User: A phenylalanine on a helix near the N-terminus marks this site on the DUF1330 domain-containing protein from a Rhodospirillaceae bacterium.

The target sequence is: MAKKRRPTAAQFRELSDHPRKGPIQMINLLKFRDRAQYNDGEVENSDVSGREAYGRYGKLVGEIVAGLGGCVIWSGTPEVVAVGDDGDLWDEVAIVEYPSREAFVAMLSMPEYRAAHVHREAGLDHQKLIECRPGGDAFS

The starting 68-residue minibinder is: SDDDLDELLEFIEAFLKFAKKNGMKNRKNYRAYLFELADEYLEEAGLDDEEAAEELAEKVRSLIKAYQ

Backbone model:
Amino acid sequence: MAKKRRPTAAQFRELSDHPRKGPIQMINLLKFRDRAQYNDGEVENSDVSGREAYGRYGKLVGEIVAGLGGCVIWSGTPEVVAVGDDGDLWDEVAIVEYPSREAFVAMLSMPEYRAAHVHREAGLDHQKLIECRPGGDAFS
Amino acid sequence: SDDDLDELLEFIEAFLKFAKKNGMKNRKNYRAYLFELADEYLEEAGLDDEEAAEELAEKVRSLIKAYQ
Repeated sequence: MAKKRRPTAAQFRELSDHPRKGPIQMINLLKFRDRAQYNDGEVENSDVSGREAYGRYGKLVGEIVAGLGGCVIWSGTPEVVAVGDDGDLWDEVAIVEYPSREAFVAMLSMPEYRAAHVHREAGLDHQKLIECRPGGDAFS
Repeated sequence: SDDDLDELLEFIEAFLKFAKKNGMKNRKNYRAYLFELADEYLEEAGLDDEEAAEELAEKVRSLIKAYQ
């Protein structure tokens, strides 16, 4: 379960060892639980959907990212897989820009982020998180 | 499991290496984060006894010291 929502050590090393400085854009492909899974006493209002629980995290983390100099540059709710498999229908897609890799890694350890993260764990079933360099070459 | 413990310790080491290389200043914050990851591992593994917690905490402290 946790490895579907967290990087492996190898993935984190590849991200953390990457030599390119400057902004990164994280593509978030999100699949929510049907119902939130909080630990007992973790929050007062725990009987909510996974999407609603993740939304608590999303609101808090949006403010944190802005404070670090980043932003959510795009988001959308998938409705149809036009090409692909049934498992390719994600519940939400977002692109989040951070000013640097260092900002992203530092965020993970911030007390405010750690407090918000409980909502992500309660609401999120699994994800893909893919780091991109801004500006794709194939369309330029 | 042993594979999950190895993954945790390797992640912690990679984080500490990154923090040292990049001069991350909030040492209290990221130490707390790393111990929180250790606590989450113990909970997920069903290892909530005091001996297991102290053994893991000592391993985390050793890694922190190695990258000071």

How do they meet?

Advisor: All structures and binding effects here are computed, not measured. That phenylalanine, target F12, lies against F11, A14 and F15 of binder helix 1. Binder helix 2 runs past target L108 to R114. Each trial mutates the best binder so far, called the parent.

User: Trial 1 is F18D/Y33L. F18 in helix 1 touches target S16, E102 and V105, while Y33 in helix 2 touches target L108, S109 and R114. What happens?

Advisor: It underperforms the parent badly in silico, with no reliable bound arrangement. Losing both rings probably strips away packing, and aspartate may repel target E102.

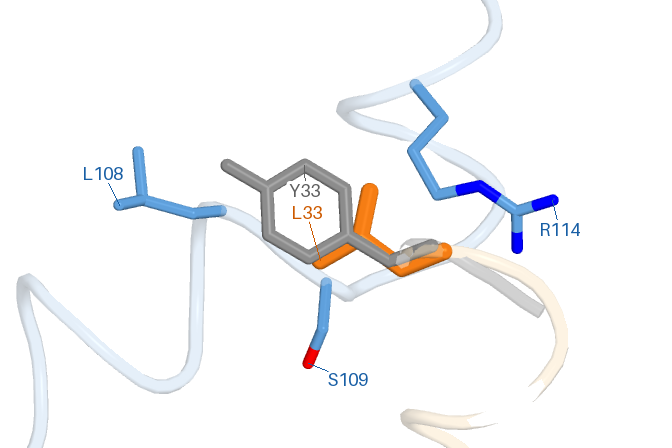
Y33L overlaid on the parent's pose, with the old side chain gray, the new one orange, and target L108, S109 and R114 blue. Each close-up shows one of several predicted models, with close polar atoms joined by dashes; the description keeps to bonds found in a majority of the models.

User: What about E7Q/N29T? E7 in helix 1 hydrogen-bonds to the backbone of target A9, and N29 in helix 2 rests on target P111.

Advisor: The variant roughly matches the parent, which stays. Both replacements preserve those contacts, which may be why little changes.

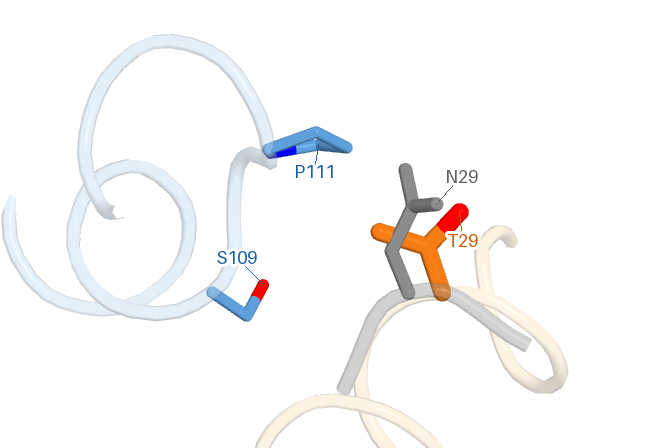
N29T beside target S109 and P111.

User: Trial 3 is E7R/F11Y/F15W. E7 bonds to target A9, F11 touches target A9 and F12, and F15 touches target F12 and V105.

Advisor: This set underperforms in silico. Both new rings still meet target F12, but R7 finds no lasting partner. The lost backbone bond or the bulkier rings could be responsible.

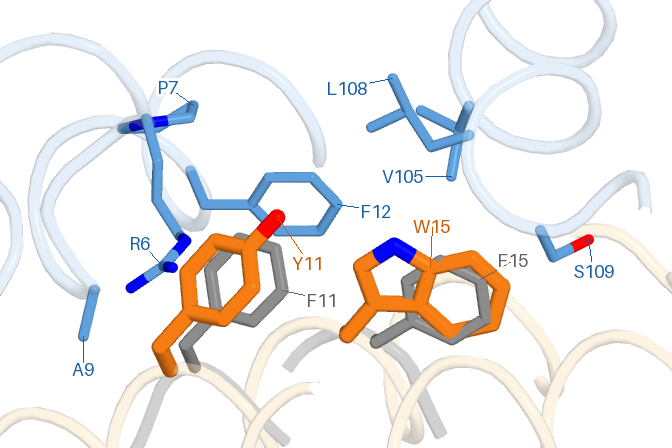
F11Y/F15W among target R6, P7, F12, V105 and S109.

User: And E7L/N22E/A32Y? Besides E7's bond to target A9, N22 in helix 1 touches target E102, and A32 in helix 2 grazes target R114.

Advisor: The parent outperforms it in silico. Y32 packs against target R114, but L7 loses the hydrogen bond. E22 pairs with target K21 while sitting near target E102, so repulsion may offset that salt bridge.

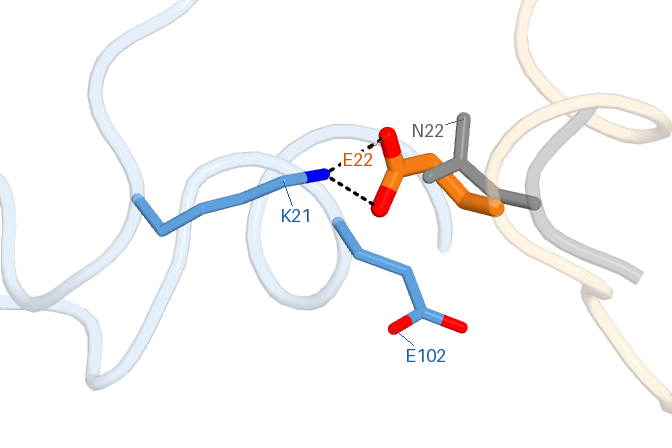
N22E with target K21 and E102.

User: Trial 5 is F18R/E43Q/E44R. F18 covers target S16, E102 and V105. In helix 2, E43 brushes target N39, and E44 brushes target A2 and R6.

Advisor: In silico, it underperforms by a wide margin. Q43 changes little, and R18 keeps its neighbours, even bonding to target S16 and E102. R44 pairs with target E121 but approaches target R5 and R6. Partly burying one charge and crowding another plausibly outweighs the new bonds.

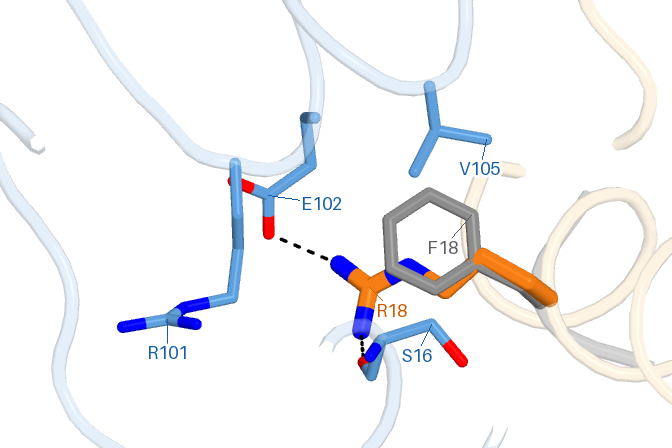
F18R with target S16, R101, E102 and V105.

User: How does F11H/A14V/F18Q fare? F11 touches target A9 and F12, A14 touches target F12 and R13, and F18 spans target S16, E102 and V105.

Advisor: It heavily underperforms in silico. V14 keeps its contacts, but H11 retains only target F12, and Q18 only target V105. The more polar side chains seem to cover this surface poorly.

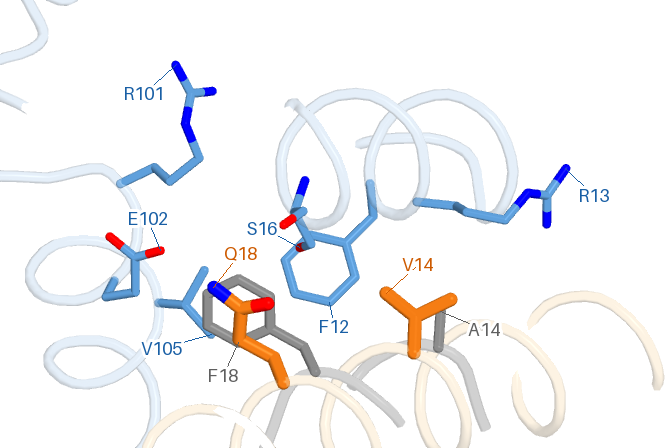
F18Q and A14V near target F12, R13, S16 and V105.

User: Trial 7 is F18R/Y33I/E36Q. It changes the rings over target V105 and L108, plus E36 in helix 2, which forms a salt bridge with target R114.

Advisor: The parent far outperforms this variant in silico. No dependable placement emerges, so I can only infer that losing the rings and the charge removes too much support.

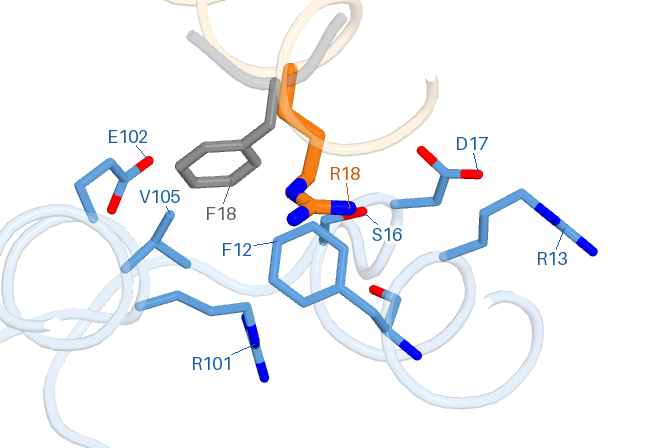
F18R overlaid on the parent's pose, near target S16, E102 and V105.

User: What of E7A/F15V? E7 bonds to the backbone of target A9, and F15 spans target F12 and V105.

Advisor: It underperforms in silico. A7 has no persistent contact, V15 falls short of target V105, and binder loop residue M24 leaves target A106. Both replacements are probably too short for their roles.

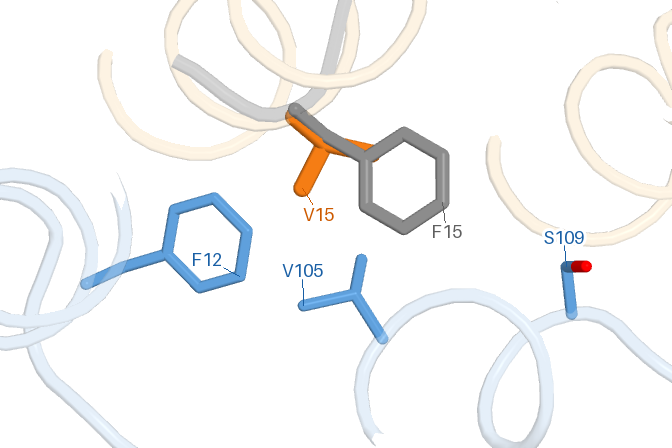
F15V with target F12, V105 and S109.

User: Trial 9 is A14D/N29W/E36W. A14 sits against target F12 and R13, N29 touches target P111, and E36 pairs with target R114.

Advisor: These mutations underperform severely in silico. D14 gains a salt bridge with target R13, W29 touches target M110 and P111, and W36 lies against target R114 and H117. The cost may come from placing charge beside target F12 or losing the acid at binder position 36.

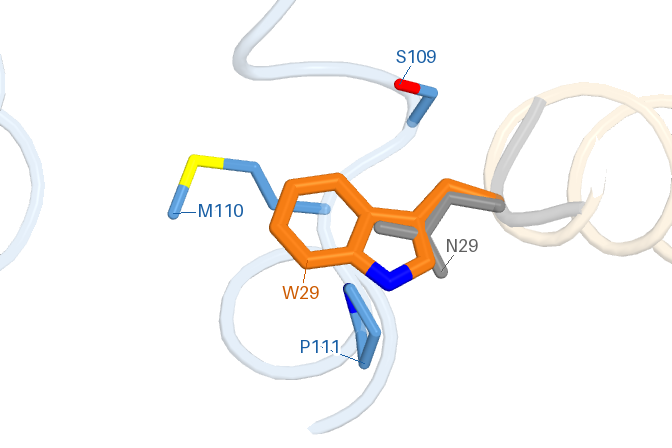
N29W beside target S109, M110 and P111.

User: And F11L/A14E? F11 contacts target A9 and F12, and A14 contacts target F12 and R13.

Advisor: In silico, the pair underperforms. Those contacts survive and E14 adds a salt bridge with target R13, so contacts alone don't explain it. Target F12 may prefer aromatic or uncharged neighbours.

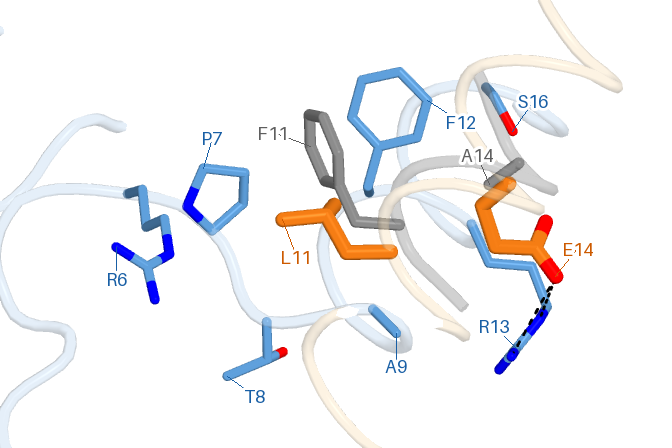
F11L/A14E near target A9, F12 and R13.

User: Trial 11 is E36D/E44Y. E36 pairs with target R114, while E44 only skims target A2 and R6.

Advisor: It comes out about level in silico, and the starting design remains the parent. D36 keeps the salt bridge and Y44 finds no stable partner, suggesting that a shorter acid suffices.

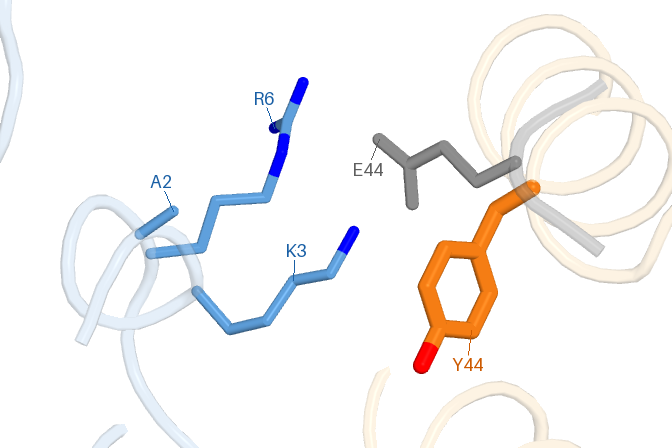
E44Y with target A2, K3 and R6.

User: What about F15A/F18I/Y30W? F15 and F18 both touch target V105, and Y30 in helix 2 grazes target S109.

Advisor: It greatly underperforms the parent in silico. A15 keeps only target F12, and I18 only target S16. W30 reaches target V105 and S109, but apparently cannot replace the missing phenylalanines.

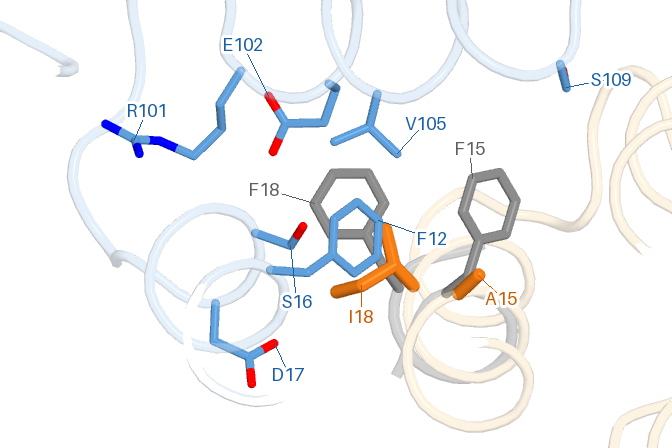
F18I and F15A near target F12, S16, E102 and V105.

User: Trial 13 is E10D/F15V/N29M. E10 in helix 1 pairs with target R13, F15 spans target F12 and V105, and N29 touches target P111.

Advisor: The parent outperforms it in silico by a large margin. D10 keeps the salt bridge and M29 spreads across target S109 to P111. V15 again loses target V105, a likely contributor, though the other mutations may add to the damage.

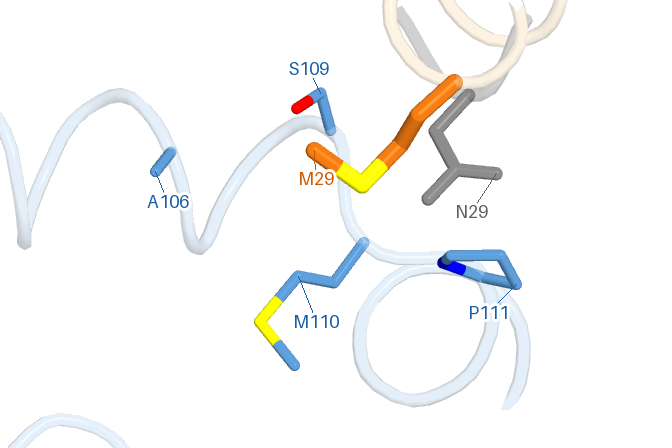
N29M with target A106, S109, M110 and P111.

User: How about E7D/N29Q? E7 bonds to the backbone of target A9, and N29 rests on target P111.

Advisor: This pair outperforms in silico and becomes the parent. D7 keeps the backbone bond, touches target T8 and forms a salt bridge with target R6. Q29 lies along target S109 to P111 and hydrogen-bonds to S109. The shorter acid and longer amide may each place their polar groups better, but neither is tested alone.

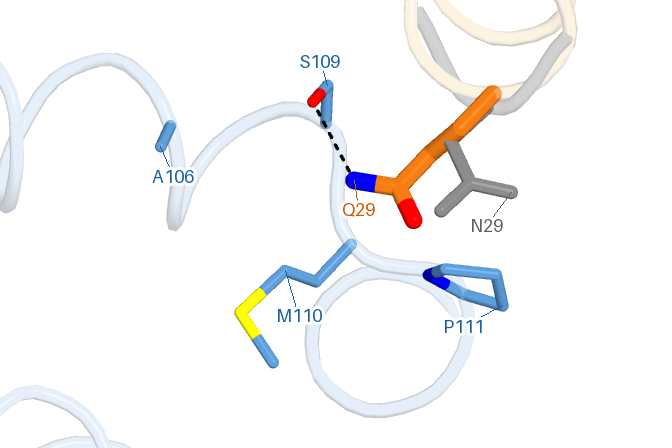
N29Q with target A106, S109, M110 and P111.

User: Trial 15 is D7I/Q29M/E36D. D7 engages target R6, T8 and A9, Q29 bonds to target S109, and E36 pairs with target R114.

Advisor: It underperforms the new parent sharply in silico. D36 keeps its salt bridge, but I7 hardly reaches target A9, M29 packs without the hydrogen bond, and binder E10 loses target R13. The missing polar bonds are the likely cause.

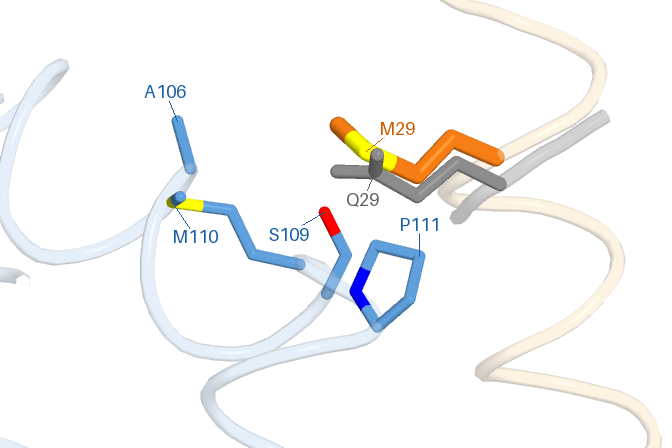
Q29M with target A106, S109, M110 and P111.

User: And Y30Q/E36D/E44W? Y30 grazes target S109, E36 pairs with target R114, and E44 has no regular contact in this parent.

Advisor: In silico it outperforms the parent, and all three mutations carry forward. Q30 and D36 contact the target much as before, while W44 settles against target M1 and A2. That packing is a plausible reason, since the earlier E36D/E44Y lacks it and changes little, but Y30Q may also contribute.

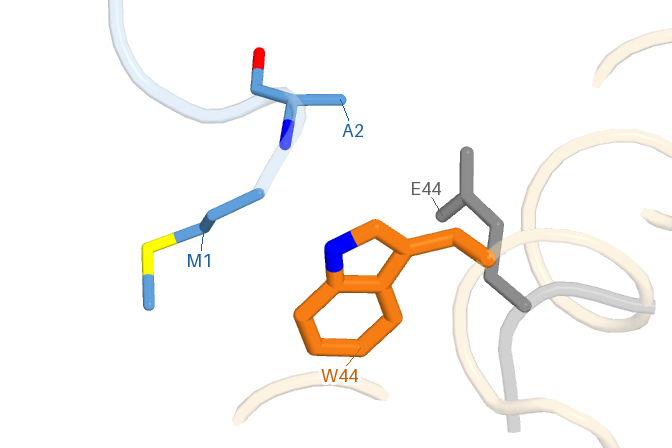
E44W with target M1 and A2.

User: Trial 17 is E40M/E43R. E40 in helix 2 sits near the like charge of target E121, and E43 brushes target N39.

Advisor: The result is about even in silico, so the parent stays. M40 packs against target H117 and E121, and R43 against target N39. The contacts don't explain why removing the apparent repulsion brings no gain.

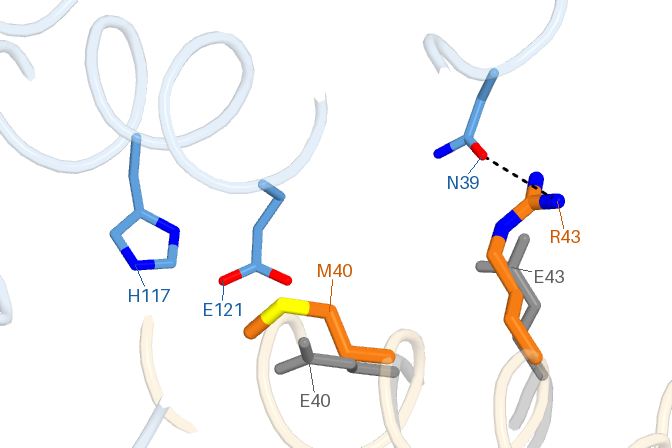
E40M/E43R with target N39, H117 and E121.

User: Which design is best overall?

Advisor: The one from trial 16, which carries E7D/N29Q/Y30Q/E36D/E44W, outperforms the start in silico and has a confidently predicted interface.

Its sequence is: SDDDLDDLLEFIEAFLKFAKKNGMKNRKQQRAYLFDLADEYLEWAGLDDEEAAEELAEKVRSLIKAYQ

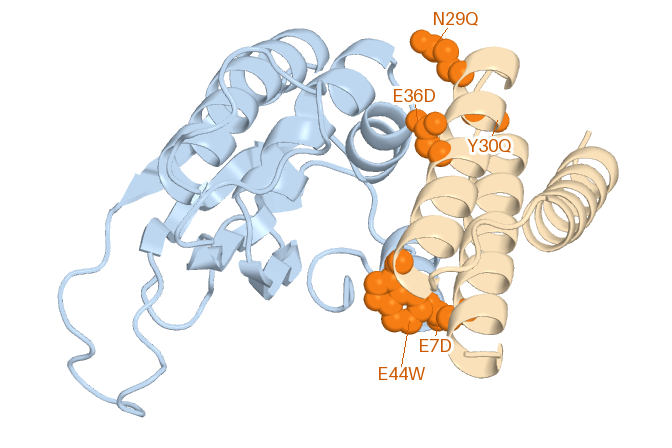
The final complex, with the target pale blue, the binder pale orange and the mutated side chains as orange spheres.

User: What does this target want from a binder?

Advisor: The predictions favor an aromatic core, with binder F11, F15 and F18 covering target F12 and V105, a small A14 beside them, and Y33 against target L108, S109 and R114. Because the mutations come in groups, each position's role is an inference.

Around that core, they favor binder D7 bonding to the backbone of target A9, E10 facing target R13, and either acid at position 36 facing target R114. At the edges, they favor binder Q29 by target P111 and W44 on target M1 and A2. The contacts from D7 to target R6 and from Q29 to target S109 are absent from the final model, so they are less certain.

The predictions argue against shrinking the core rings, putting charge at binder positions 14 or 18, and giving up the backbone bond at position 7. New salt bridges do not rescue any variant that sacrifices a core ring.